# Side-chain swaps in a minibinder for a DUF2116 zinc-ribbon protein

The site on this target, a DUF2116 family Zn-ribbon domain-containing protein from Bacteroidota, mixes lysines and arginines with aromatic and aliphatic side chains across helix, loop and strand. A binder has to cover the nonpolar patches while accommodating the charges between them. All structures and binding effects described here are computed, not measured.

Target sequence: MTTTLNCKYCNEPLSGRADKIFCDPYCKSAFQYLKRKEKPKSLFEKVDKQLKLNRKILKQHNKIGVTTVREESLLDEGFNPKYFTNYWKNEKGDVYLFCYEYGFLRKFDKRKKLHRFVLVQWQAYMNSA

Starting 86-residue binder: DEFFSEYFDDRFFRELDRYMEQMERAYEAGDLRELKRILRRLLRRFAREPNFFYYFNVFFFYLSERNPGLADLIDPEDILELLLNQ

Backbone model:
């Protein structure tokens, strides 16, 4: 819901439509240009932060011996399974995703009608696959 | 930093914007078949790069900021299936 009272680029008052964000196409283009120049570094830092958070969460569960966990539980801790650094495919065709040395596989639990993550750690034999 | 600017310059982001515009049109039209087709082309593009995982993570983060609803439809399993069955 957000009606902006001032242009996001030049900060001049806006008039007209309630959903207006920029005075004109030039202000929009200039704003997008500034965001694009900042974006590569910020984006990398945010991706790195998320990957490190994922690794921390997976490591903590491995330390206490957890081999499966409900998807909702990990997501509530800040885990985002769409960010990973590697994968490994086992002989059955299951694909494990890894945040560095800690891996996960998403599975549907038919009995409880929910998804779980199977947790693993990278093993030496995976380098030879 | 230095590695960063070589792979993720303005040209790279303009290319991503083109793909995302196509995906957004398919998403708004409810055309999931076309959405998957566009996504497959994009992933083939990333598969040619030595740093695939960084391209994918950057793509997904950029998409998530731009269109969260569309980003929610993309599952890692679907991405990997598309990549591994090429």
């Amino acid at each position: 819901m957000t009606t902006t009272l001032n242009c996001k680029y030049c900060n001049e008052p806006l008039s007209g439509r309630a959903d207006k964000i920029f005075c004109d196409p030039y202000c929009k283009s200039a704003f997008q240009y500034l965001k694009r120049k900042e974006k590569p570094k910020s984006l990398f830092e945010k991706v790195d932060k998320q990957l490190k958070l994922n690794r921390k969460i997976l490591k903590q569960h491995n330390k206490i011996g957890v081999t499966t966990v409900r998807e909702e539980s990990l997501l509530d801790e800040g885990f985002n399974p769409k960010y990973f650094t590697n994968y490994w495919k086992n002989e059955k065709g299951d694909v494990y995703l890894f945040c560095y040395e800690y891996g996960f596989l998403r599975k549907f639990d038919k009995r409880k009608k929910l998804h779980r993550f199977v947790l693993v750690q990278w093993q030496a034999y995976m380098n030879s696959a | 930093d230095e590695f960063f600017s070589e792979y993720f310059d303005d040209r790279f982001f303009r290319e991503l914007d083109r793909y995302m515009e196509q995906m957004e049109r398919a998403y708004e039209a409810g055309d999931l078949r076309e959405l998957k087709r566009i996504l497959r082309r994009l992933l083939r593009r990333f598969a040619r790069e030595p740093n695939f995982f960084y391209y994918f993570n950057v793509f997904f983060f950029y998409l998530s900021e731009r269109n969260p609803g569309l980003a929610d439809l993309i599952d890692p399993e679907d991405i990997l299936e598309l990549l591994l069955n090429q």

Each variant is compared with its parent, the best design up to that point. Swapped residues belong to the binder, and the partners they contact belong to the target.

## 1. Phe61Ala and Leu84Arg

Phe61, in helix 4, lies against Leu43, Lys46, Val47 and Tyr83; Leu84, in helix 6, covers Tyr87 and Val95. The modelled interface is far better with both swaps, and this variant becomes the parent. Ala61 only grazes the ring's former partners, while Arg84 hydrogen-bonds through its backbone to Lys89. Removing the ring may relieve crowding, but neither swap is tested alone.

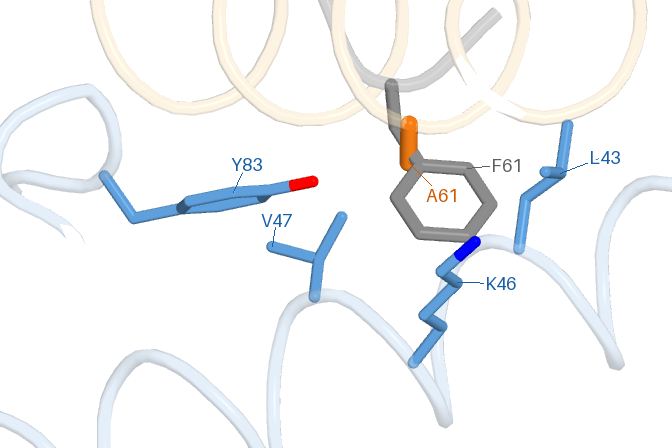
Phe61Ala beside target Leu43, Lys46, Val47 and Tyr83, with the old side chain gray, the new one orange and target residues blue. Dashes in these pictures mark polar contacts in a single prediction; some don't hold up in repeat predictions, and the text doesn't count them.

## 2. Ala71Val

Ala71, in helix 5, makes a backbone hydrogen bond to Lys82. Carrying Ala71Val, the binder forms a predicted interaction that roughly matches the parent's, so the parent stays. Valine replaces the bond with nonpolar contact to the same lysine, apparently an even trade.

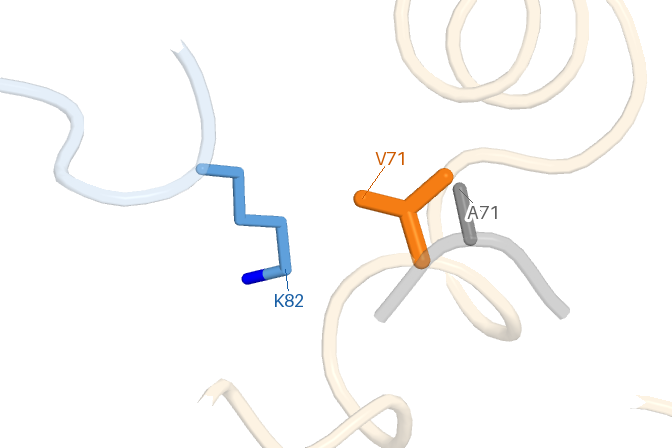
Ala71Val beside target Lys82.

## 3. Phe60Tyr and Leu80Ala

Phe60, in helix 4, rests on Lys82 and Tyr83; Leu80, in helix 6, meets Val95 and Leu97. Together the swaps tighten predicted binding, and both are carried forward. Tyr60 keeps the ring contacts and adds a hydrogen bond to Lys82, while Ala80 reaches only Val95. The hydroxyl plausibly helps, though binder Phe8 and Val58 also gain contact with Phe44.

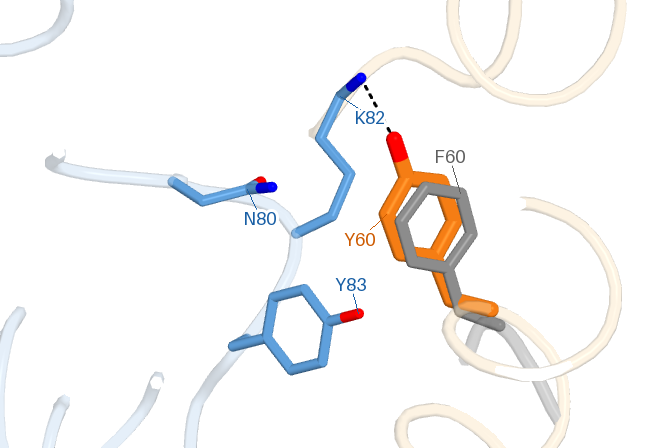
Phe60Tyr beside target Asn80, Lys82 and Tyr83.

## 4. Phe56Val and Leu83Tyr

Phe56, in helix 4, contacts Phe84; Leu83, in helix 6, touches Tyr87 and Val95. This variant is predicted to bind far less strongly and is discarded. Val56 has no lasting partner, Tyr83 of the binder retains only Tyr87, and Tyr60 loses its bond to Lys82. Uncovering two nonpolar target residues could explain the drop.

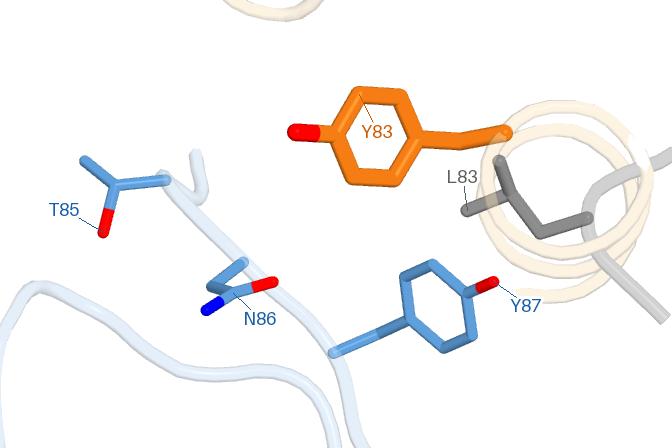
Leu83Tyr near target Thr85, Asn86 and Tyr87, with the old binder superimposed on the new pose.

## 5. Pro76Val

Pro76, in helix 6, sits against Pro81 and Lys82. The computed interface improves with Pro76Val, which joins the parent. Valine keeps Pro81 and reaches Arg106 in place of Lys82. Its branched side chain may fit better between the target's loop and strand.

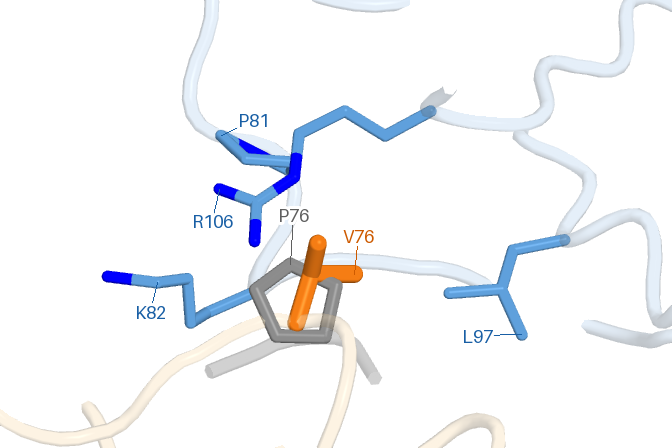
Pro76Val among target Pro81, Lys82, Leu97 and Arg106.

## 6. Asp1Glu and Leu83Gln

Asp1, at the binder's N-terminus, has no persistent partner; Leu83 covers Tyr87 and Val95. With both swaps, the predicted interaction is weaker, and the parent stands. Glu1 remains free. Gln83 hydrogen-bonds to Tyr87 but leaves Val95, and Tyr60 loses its bond to Lys82. A polar amide seems a poor substitute on this nonpolar patch.

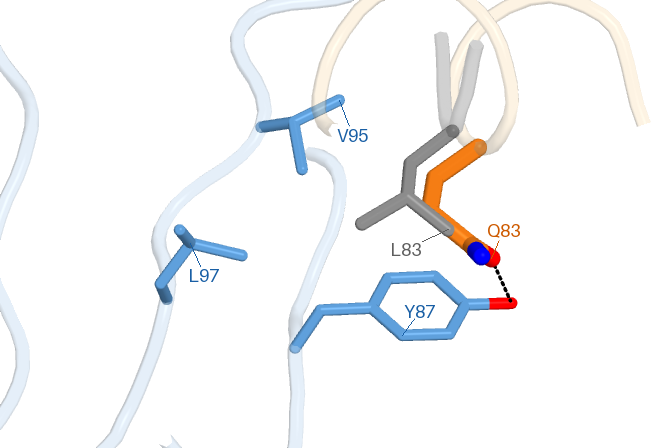
Leu83Gln beside target Tyr87, Val95 and Leu97.

## 7. Phe56Tyr and Tyr60His

Phe56 touches Lys82 and Phe84, while Tyr60 lies on Lys82 and Tyr83 and hydrogen-bonds to the lysine. The swaps loosen modelled binding and are dropped. Tyr56 retains only Phe84, and His60 keeps its packing without the hydrogen bond. A weaker hold on the lysine from both rings is a plausible cause.

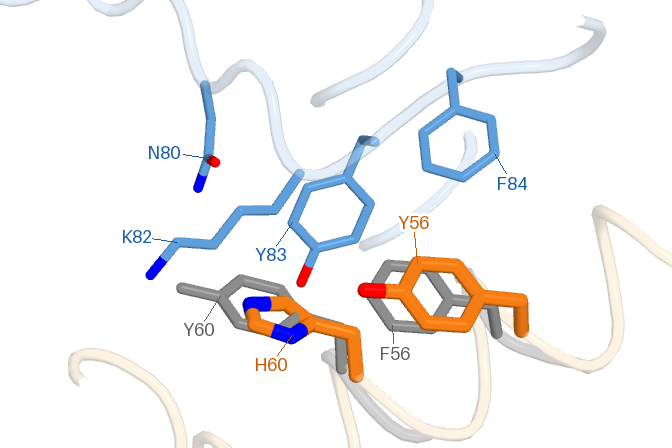
Tyr60His and Phe56Tyr beside target Asn80, Lys82, Tyr83 and Phe84.

## 8. Phe53Asn

Phe53, in helix 4, spans Phe84, Thr85, Asn86 and Tyr87. The Phe53Asn variant is expected to bind about as strongly and is not adopted. Asparagine gives up Tyr87 but hydrogen-bonds to the Thr85 backbone, which may offset the lost ring.

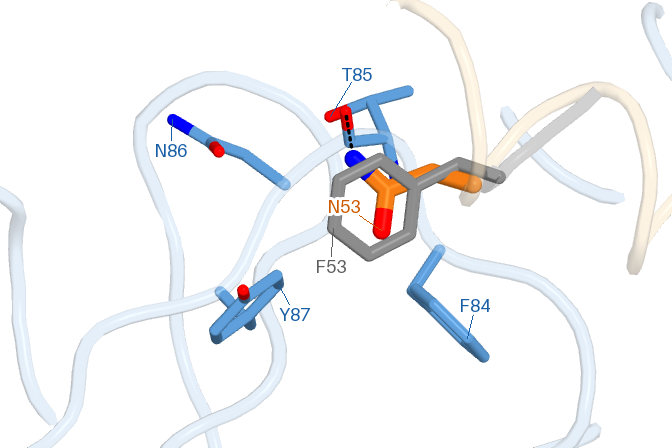
Phe53Asn along target Phe84, Thr85, Asn86 and Tyr87.

## 9. Phe52Tyr and Ala61Gly

In helix 4, Phe52 contacts Phe84 and Ala61 now rests on Tyr83. The variant's computed interface is worse, so neither swap is kept. Tyr52 leaves Phe84 and merely brushes Tyr87; Gly61 scarcely reaches Leu43 and Tyr83. Either loss could matter, and glycine also tends to destabilize helices.

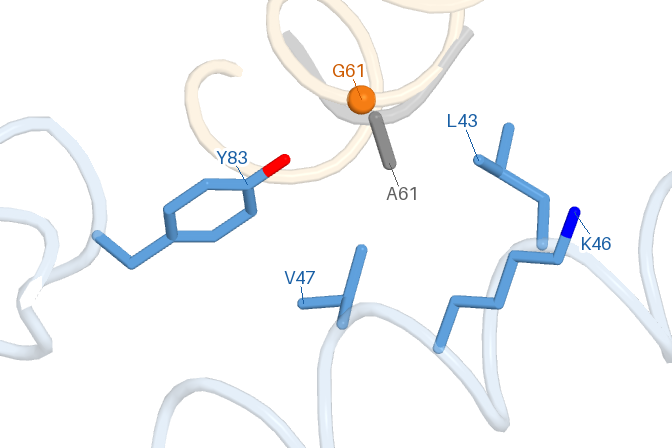
Ala61Gly near target Leu43, Lys46, Val47 and Tyr83.

## 10. Glu65Met and Leu83Phe

Glu65, in helix 4, forms salt bridges with Lys39 and Lys46; Leu83 covers Tyr87 and Val95. With these swaps, the expected interaction is on a par with the parent's, and the parent remains. Met65 loses both bridges, while Phe83 keeps both partners and adds a backbone hydrogen bond to Lys89. The effects may cancel, or both may be small.

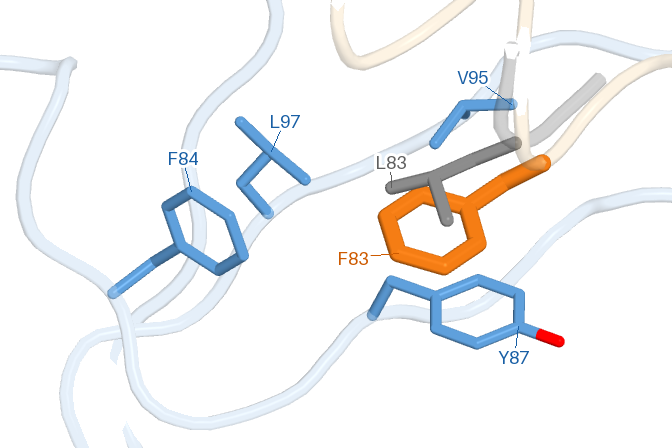
Leu83Phe beside target Phe84, Tyr87, Val95 and Leu97.

## 11. Asp10His and Ala61Gly

Asp10, in helix 2, forms a salt bridge with Arg36, and Ala61 touches Tyr83. Introducing both swaps loosens predicted binding, and they are set aside. His10 finds no stable partner, and Gly61 trades Tyr83 for a backbone hydrogen bond to Lys46. The lost charge pair and the lost methyl group are both candidate causes.

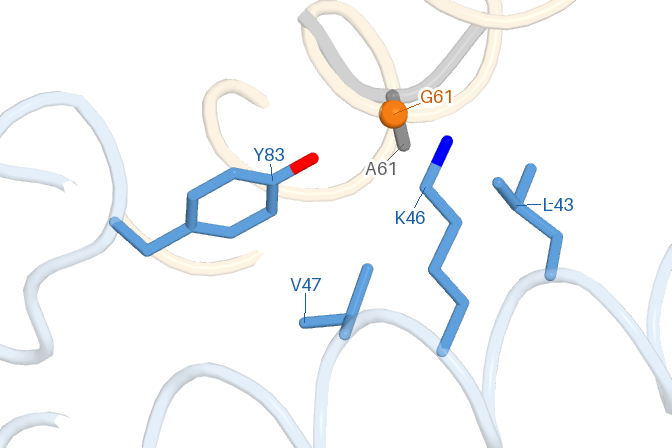
Ala61Gly near target Leu43, Lys46, Val47 and Tyr83.

## 12. Tyr62Trp and Leu83Met

Tyr62, in helix 4, lies against Lys39 and Leu43; Leu83 covers Tyr87 and Val95. This variant is predicted to bind about as strongly as the parent, which is retained. Trp62 holds only Leu43, while Met83 preserves both contacts, suggesting that position 83 accepts several nonpolar shapes.

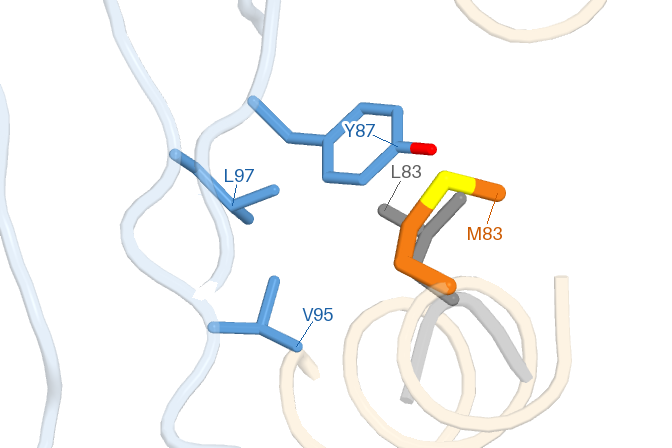
Leu83Met beside target Tyr87, Val95 and Leu97.

## 13. Val58Ile and Val76Asn

Val58, in helix 4, touches Leu43; Val76 meets Pro81 and Arg106. The modelled interface is about equal to the parent's, so nothing is carried forward. Ile58 stays on Leu43. Asn76 exchanges Arg106 for Lys82 and hydrogen-bonds to the Pro81 backbone, perhaps compensating for the bond that Tyr60 loses to Lys82.

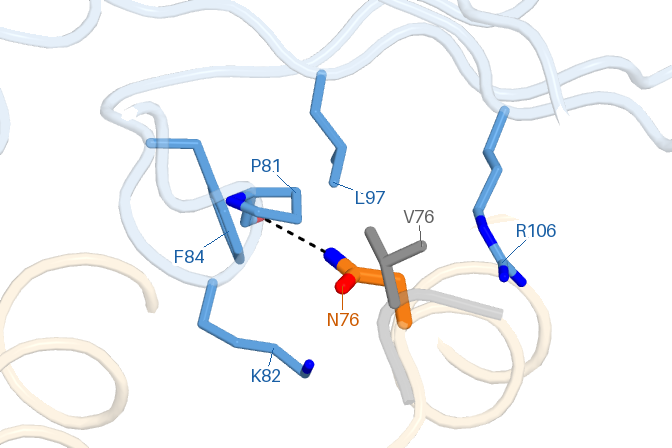
Val76Asn among target Pro81, Lys82, Phe84, Leu97 and Arg106.

## 14. Phe4Leu and Asp72Val

Phe4, in helix 1, contacts Phe44; Asp72, in helix 5, only skims Lys82. Carrying both swaps, the binder roughly matches the parent's predicted interaction and does not replace it. Each new residue repeats the old contact, so Phe44 appears not to require an aromatic partner.

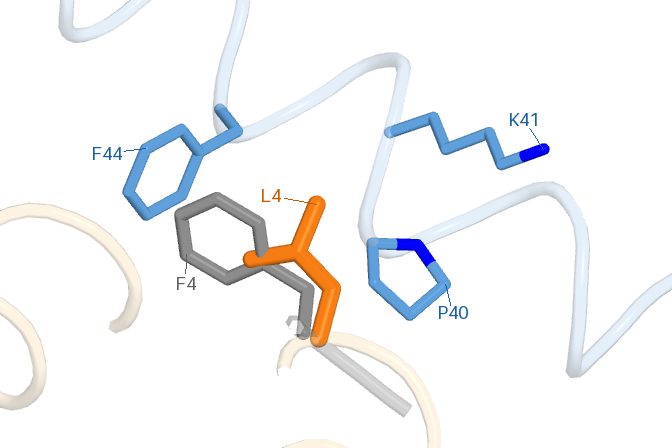
Phe4Leu near target Pro40, Lys41 and Phe44.

## 15. Phe53Asn and Asp75Glu

Phe53 spans Phe84 through Tyr87, and Asp75, in the loop before helix 6, forms a salt bridge with Arg106. The swaps tighten computed binding, and the variant becomes the parent. Asn53 again bonds to the Thr85 backbone. Glu75 only brushes Lys82, but binder Glu77 takes over the Arg106 bridge and also lies against that arginine. Since Phe53Asn alone makes little difference, the gain likely involves Asp75Glu, alone or in combination.

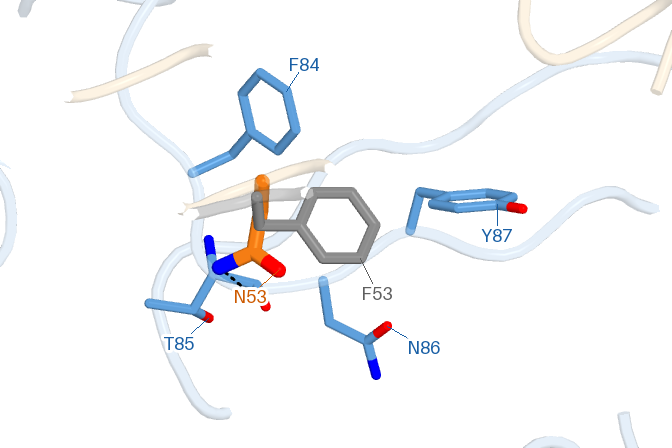
Phe53Asn along target Phe84, Thr85, Asn86 and Tyr87.

## 16. Phe13Val and Ala80Gly

Phe13, in helix 2, covers Lys39, Pro40 and Leu43; Ala80 lightly touches Val95. This variant is predicted to bind less strongly and is not kept. Gly80 still grazes Val95, but Val13 loses all steady contact, Phe4 leaves Phe44, and Glu65 loses its bridge to Lys39. Valine seems too short to reach this target helix, though the glycine may contribute.

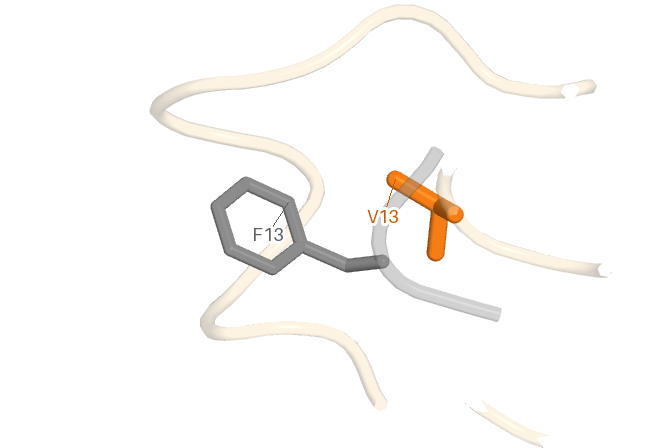
Phe13Val with the old binder superimposed on the new pose and no target residue close enough to draw.

## What the predictions favor

The best design overall is variant 15, with a confidently modelled interface and predicted binding far better than the start's. It carries Phe53Asn, Phe60Tyr, Phe61Ala, Asp75Glu, Pro76Val, Leu80Ala and Leu84Arg.

Final sequence: DEFFSEYFDDRFFRELDRYMEQMERAYEAGDLRELKRILRRLLRRFAREPNFNYYFNVFYAYLSERNPGLADLIEVEDIAELLRNQ

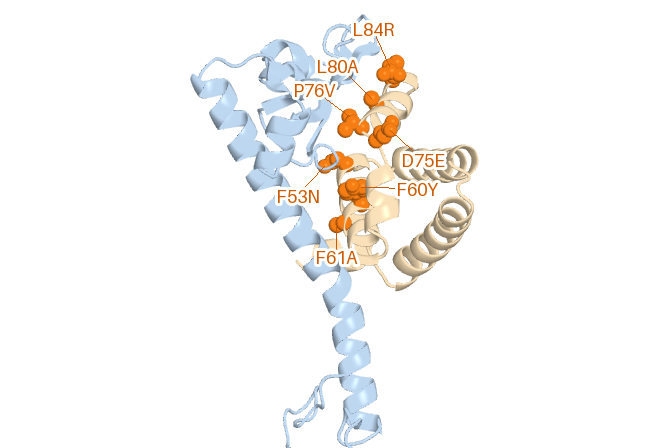
The final complex, with the target pale blue, the binder pale orange and side chains that differ from the start as orange spheres.

The predictions favor a binder whose helix 4 grips the target's Lys82–Phe84 loop: phenylalanines at 52 and 56 against Phe84, Tyr60 hydrogen-bonded to Lys82, alanine at 61 against Tyr83, and Asn53 and Asn57 bonded to the nearby target backbone. Elsewhere they favor a large nonpolar residue at 13 over Pro40 and Leu43, valine rather than proline at 76, and leucine, methionine or phenylalanine at 83 over Tyr87 and Val95. Binder Glu77 pairs with Arg106 and Arg84 lies by Lys89 and Gly93, whereas the Glu65 salt bridges appear replaceable.

Variants with glycine at 61 or 80, valine at 13 or 56, histidine at 10 or 60, or tyrosine at 52 or 56 all fare worse in the models, as do those with glutamine or tyrosine at 83. These swaps come only in pairs, so each is a reason for caution rather than an isolated cause.